The binder covered a sheet of strands on its target, a Frankia protein containing a putative pyridoxamine 5'-phosphate oxidase domain. This surface was rich in small and hydrophobic side chains, with charged residues among them and helices and loops alongside.

Target sequence: MQRREQTMSAERRRRIAMDAEQLSAFLDGSAEMVVAYVNADGWPVGALAGAERHGEEITVAFVDPSGAAAEVGVGDAVCCVAEEGASYDEIRGAIVRGEVTTVATAAGRHRWTVRERNISSFDFAALADPGPGGAG

Starting minibinder, 82 residues: MSKEERREEIQKLINELLELIEKKNPELIKKFNTKEKVEILIALARGFIVKNEGKTAEELVDDAIEFLKKMFEIMEEDGFFD

Predicted structure:
Amino acid sequence: MQRREQTMSAERRRRIAMDAEQLSAFLDGSAEMVVAYVNADGWPVGALAGAERHGEEITVAFVDPSGAAAEVGVGDAVCCVAEEGASYDEIRGAIVRGEVTTVATAAGRHRWTVRERNISSFDFAALADPGPGGAG
Amino acid sequence: MSKEERREEIQKLINELLELIEKKNPELIKKFNTKEKVEILIALARGFIVKNEGKTAEELVDDAIEFLKKMFEIMEEDGFFD
């Protein structure tokens, strides 16, 4: 009886989240991400980046001709978003909220290392199979 | 073409698509009203474009609107943004 209450609450919030093993494999295999940061005017901007994950850090490499990324420094909060999938029921992704730990910039090319602080994920395949195949 | 050049072309197409979406459905764009939601918007637009290689933003905009509406609704109902 008591187990019913715990399951109901947790399941609503985690219906589409990846488990830890799935998430780690997904992020380790993600070669491209969107990196997002805030420009000098306070507006969020995003850029497509090549990405490589090592432990709890992600290195991103991208081009920003606008110059906004040059104002991002060590200690600044940024996000990296990875996504893959071909259709609604196959799309999965993760938001990595992190902190910049290294910066290298040359001629509009940026290379940041981002320490992972908080990760949220989604896997819409969990919605396509919401019934417990095990129940049937 | 190099991976970097391809990435830059996709980034340009994302920007064109999002501008057209804003013109046609500004209410959808307004739903992505935080830094994290904007990141998701850009990432989902990227995935949509990659799956529809070879099409222009004008060719994609109506389908992209329906795609992004559905994705946002699913994520919002799940409490992903809470």

All structures and changes in binding described here were predicted, and none was measured. Each variant was built on the running best, initially the starting design, and compared with it. Substitutions always refer to the binder.

## Variant 1: R7→E

R7, in helix 1, formed a salt bridge with target E32 and lay against target L48 and A49. The variant was predicted to bind worse and was set aside. It could not be placed reliably on the target, but reversing the charge probably turned attraction to E32 into repulsion.

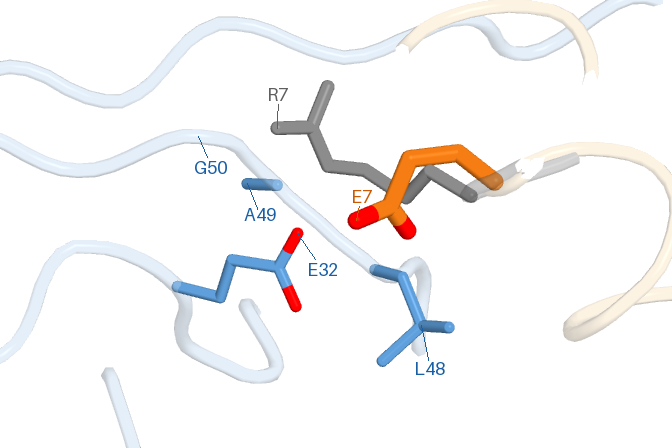
R7→E overlaid on the earlier pose, with the old side chain gray, the new one orange and target E32, L48, A49 and G50 blue. In every panel, a dashed line is a polar contact in that particular model; the text counts only contacts that most of the models share.

## Variant 2: Q11→D

One helical turn along, Q11 touched target A47. With aspartate there, the design was predicted to bind worse. The model gave no dependable arrangement, though a shorter, charged side chain may have been poorly suited to this nonpolar stretch of strand.

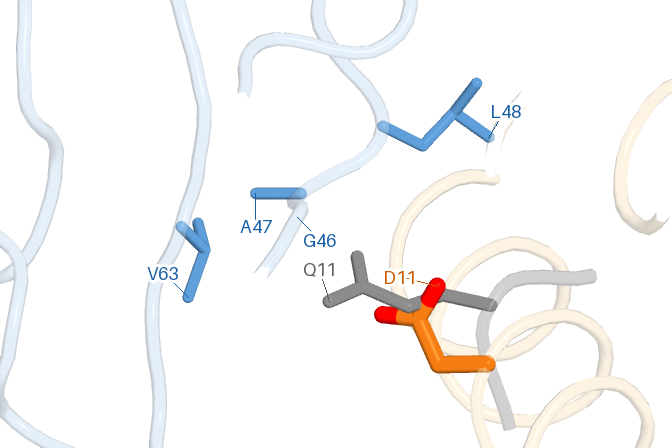
Q11→D beside target G46, A47, L48 and V63.

## Variant 3: E36→I

E36, in helix 3, made a salt bridge with target R97. Predicted binding was essentially unchanged, and the starting design remained the running best. I36 had no consistent partner, but binder Q11 gained a hydrogen bond to the target L48 backbone and binder I42 met target G46, perhaps offsetting the lost bridge.

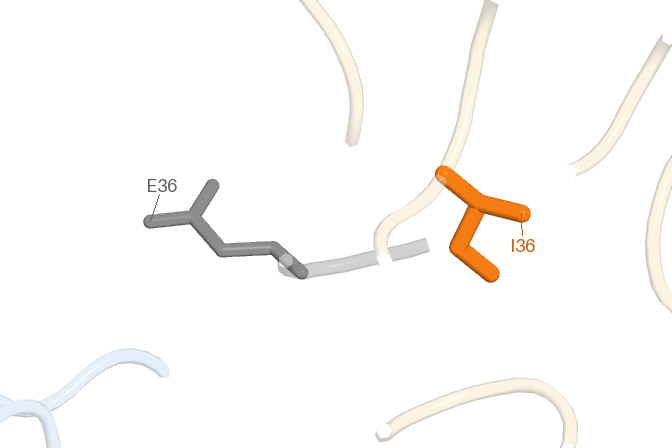
E36→I with the old binder overlaid on the new pose and no target residue near enough to draw.

## Variant 4: M75→L

M75, in helix 4, rested against target F122 and F124. The variant was predicted to bind far better and became the running best. Leucine touched the same rings, while binder I40 reached target V81, and the Q11 and I42 contacts of variant 3 appeared again. The branched, less flexible leucine may have seated the helix more snugly on this aromatic patch.

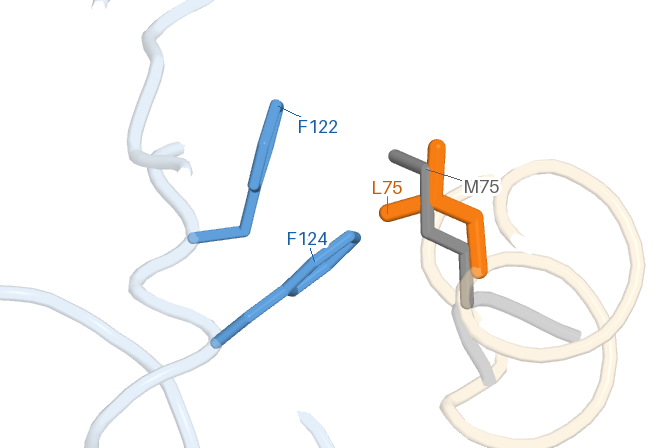
M75→L beside target F122 and F124.

## Variant 5: N33→M + D82→E

Both residues lay in loops, N33 grazing target P44 and D82 grazing target R12 and R13. The pair was predicted to bind worse and was dropped. Neither new side chain held a lasting contact. Such faint changes did not explain the result or show which substitution caused it.

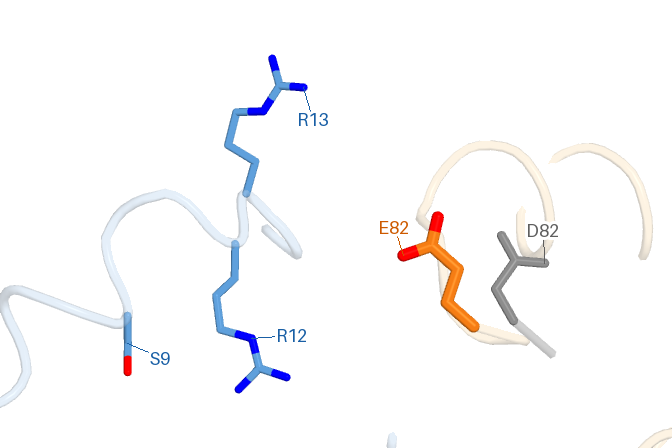
D82→E with target S9, R12 and R13.

## Variant 6: K70→Y + G79→Y

K70, in helix 4, leaned on target Y88, and G79, in the terminal loop, brushed target R12 and R13. Predicted binding was far worse. Y70 lost the Y88 contact, whereas Y79 lay against target R13 and S120 through F122, hydrogen-bonding to the S121 backbone. Binder D78 meanwhile left target I16, and binder F80 left target I95 and S120. Y79 may have displaced its neighbours, but this variant could not separate the two substitutions.

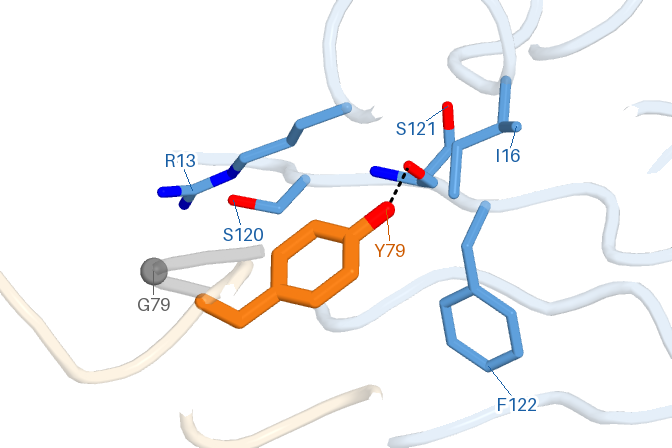
G79→Y with target R13, I16 and S120 through F122, the old binder overlaid on the new pose.

## Variant 7: K35→I

In the running best, K35 of helix 3 touched target A36. The isoleucine variant was predicted to bind worse. I35 met target Y37 instead, and although binder E8 gained target V63, binder R7, I40 and I42 parted from target A49, V81 and G46, respectively. The β-branched side chain may have shifted the binder on the sheet.

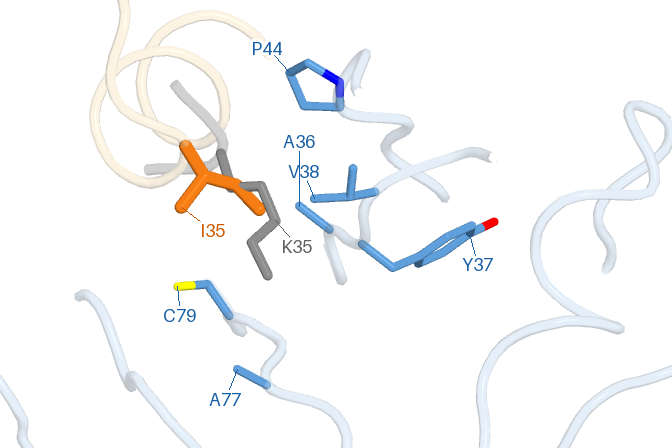
K35→I with target A36, Y37, V38, P44, A77 and C79.

## Variant 8: R7→A + E77→S

R7 paired with target E32 and ran along target L48 through G50, while E77, in helix 4, only skimmed target R12. This combination was predicted to bind far worse. A7 scarcely reached L48, and S77 had no stable contact. Binder Q11 also lost its hydrogen bond to L48, and binder R46 its salt bridge to target E83. Removing the arginine was a plausible cause, though its effect was not isolated.

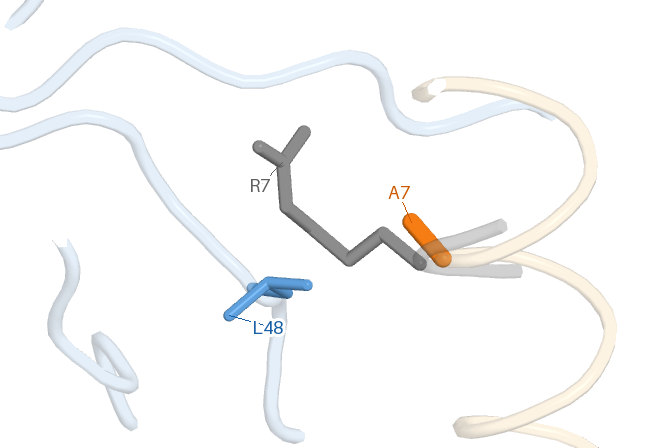
R7→A beside target L48, the old binder overlaid on the new pose.

## Variant 9: K70→Y

K70, which lay against target Y88, was now replaced alone. The design was predicted to bind far worse, and no trustworthy model of the complex emerged. This substitution was therefore enough for a large predicted loss without G79→Y. A rigid ring may have fitted poorly where the flexible lysine had been.

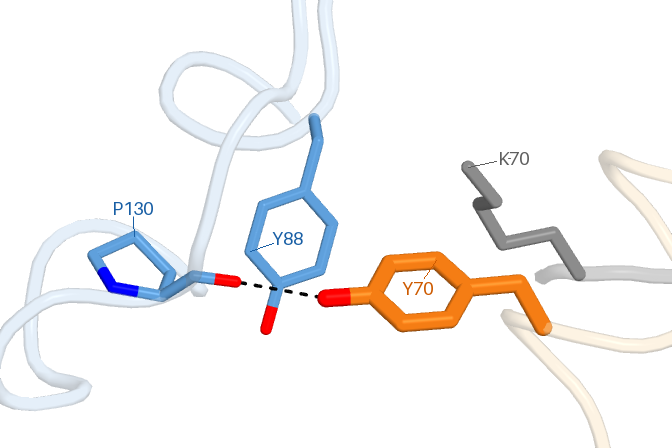
K70→Y with target Y88 and P130.

## Variant 10: E36→V + K70→T

E36 touched target I95 and bridged to target R97, and K70 contacted target Y88. Together the substitutions were predicted to make binding far worse. Neither new residue engaged the target consistently, and binder I40 and F80 lost target V81 and S121, respectively. The earlier tolerance of E36→I pointed tentatively to the loss of lysine, although neither substitution was tested alone.

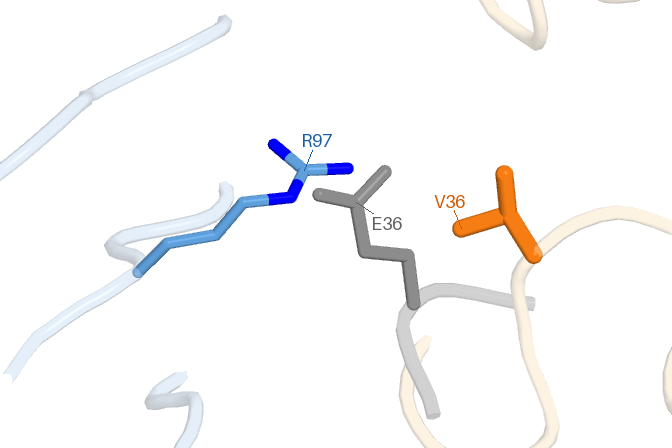
E36→V beside target R97, the old binder overlaid on the new pose.

## Variant 11: D78→F

D78, at the end of helix 4, touched target I16. The variant was predicted to bind about as well as the running best and was not kept. F78 spread across target R12, R15, I16 and L127 and made a backbone hydrogen bond with target R13, while binder D82 hydrogen-bonded to target S9. The contacts did not explain why this wider coverage brought no predicted gain.

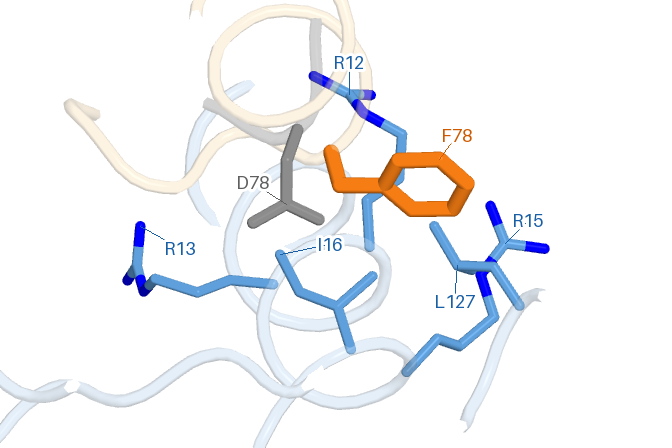
D78→F with target R12, R13, R15, I16 and L127.

## Variant 12: D82→F

The terminal D82 made only glancing contact with target R12 and R13. With phenylalanine, predicted binding was far worse. F82 lay against target R97 instead, and binder I40 lost target V81. The ring may have redirected the tail. Lost charge might not be the whole reason, since the pair containing D82→E also fared worse.

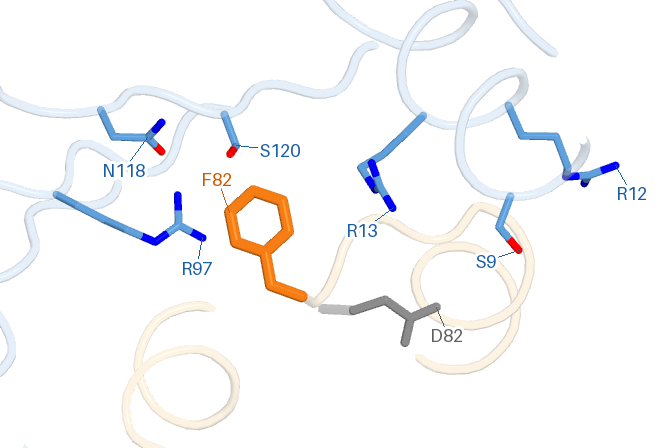
D82→F with target S9, R12, R13, R97, N118 and S120.

## Variant 13: I42→M

I42, in helix 3, sat on target V34 and G46. The methionine variant was predicted to bind far worse. M42 only grazed those residues, and binder I40 lost target V81. Compact, branched isoleucine probably matched the shallow surface over the glycine better than a longer, flexible chain.

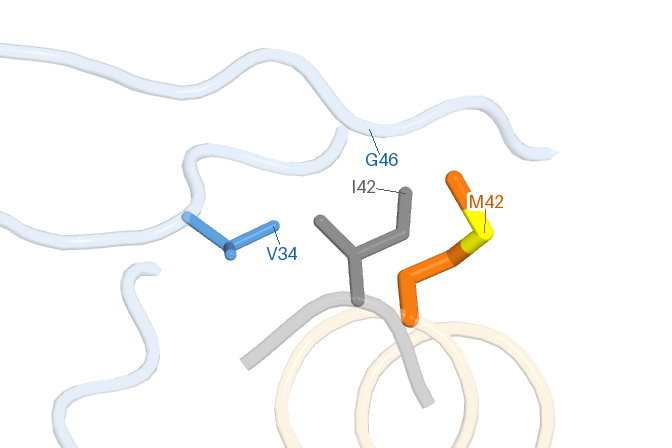
I42→M beside target V34 and G46.

## Variant 14: R7→T

R7 supplied the salt bridge to target E32 and covered target L48 through G50. Threonine gave a design predicted to bind worse. T7 retained only L48, and binder Q11 lost its hydrogen bond to that residue. Along with the glutamate and alanine variants, this suggested that the site rewarded arginine's reach and positive charge.

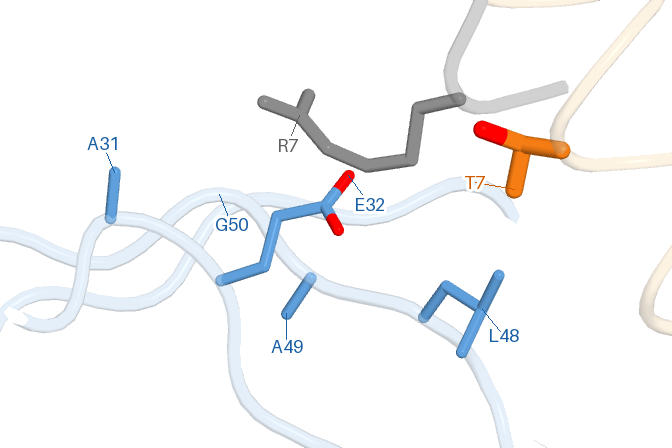
R7→T with target A31, E32, L48, A49 and G50.

## Variant 15: L44→F

L44, in helix 3, hardly reached target E83 and I91. The variant was predicted to bind better, and F44 joined L75 in the running best. The ring settled against target E83 and F122, probably filling space that leucine had left open beside the aromatic patch.

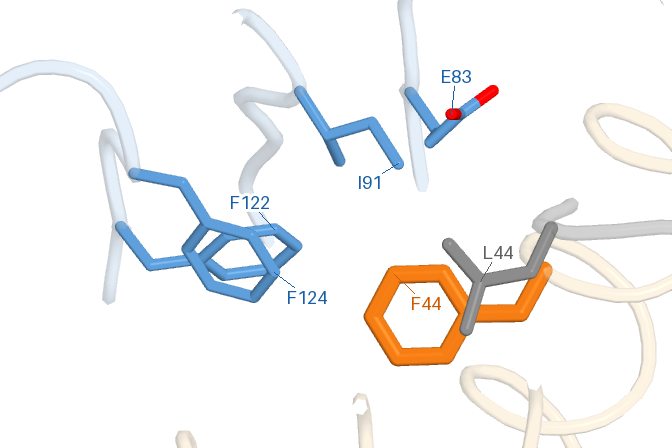
L44→F with target E83, I91, F122 and F124.

## Variant 16: E39→A + D78→F

E39, in helix 3, lay over target A36, C79 and V81. D78 now formed a salt bridge with target R14, touched target I16 and hydrogen-bonded to the target backbone at R15 and I16. The pair was predicted to bind far better, and both substitutions were kept.

A39 touched only V81. F78 rested on target R12, I16 and L127, with a backbone hydrogen bond to target R13. Binder K35 also reached target A77 and V78, and binder E77 gained a backbone hydrogen bond to R12. Alanine may have avoided the cost of burying a charge on a nonpolar surface. D78→F alone had been neutral, but that was before L44→F, and E39→A was never tested alone, so the gain could not be assigned to either.

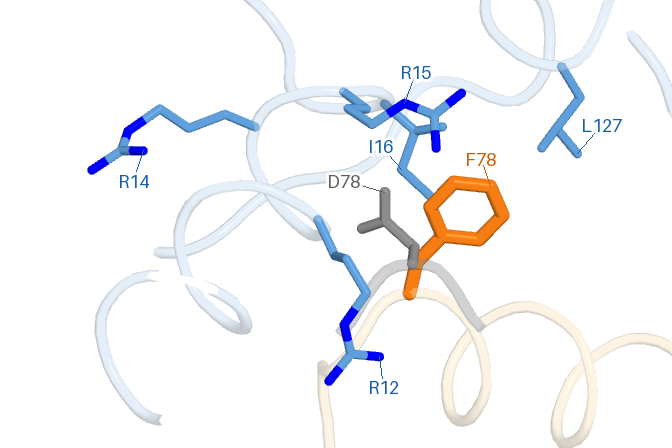
D78→F with target R12, R14, R15, I16 and L127.

## The best design and what the predictions favored

The best design overall carried E39→A + L44→F + M75→L + D78→F. It was predicted to bind far better than the start, with a confidently modelled interface.

Final sequence: MSKEERREEIQKLINELLELIEKKNPELIKKFNTKEKVAILIAFARGFIVKNEGKTAEELVDDAIEFLKKMFEILEEFGFFD

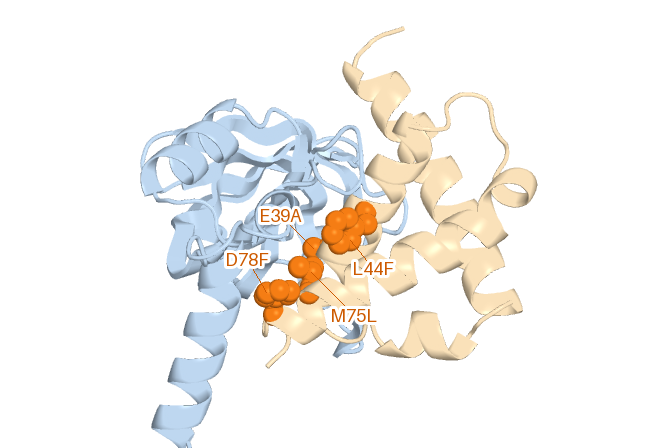
The final complex, with the target pale blue, the binder pale orange and side chains differing from the start shown as orange spheres.

The predictions favored a nonpolar face on helix 3, with small A39 and A43 over target V81, I40 alongside, and branched I42 on target V34 and G46. At the target's F122 and F124 patch, they favored leucine at binder position 75 and phenylalanine at 44. Binder F78 and F80 extended the modelled interface toward target I16, although the separate value of F78 remained uncertain.

Around this core, the predictions favored keeping the binder's long polar side chains: R7 by target E32, Q11 by the target L48 backbone, K35 on the sheet and K70 near target Y88. Binder position 36 tolerated isoleucine despite losing its salt bridge. The changes to avoid were an acidic or short residue at 7, aspartate at 11, isoleucine at 35, methionine at 42, tyrosine at 70 and phenylalanine at 82. Fit appeared to matter more to predicted binding than added bulk or extra contacts.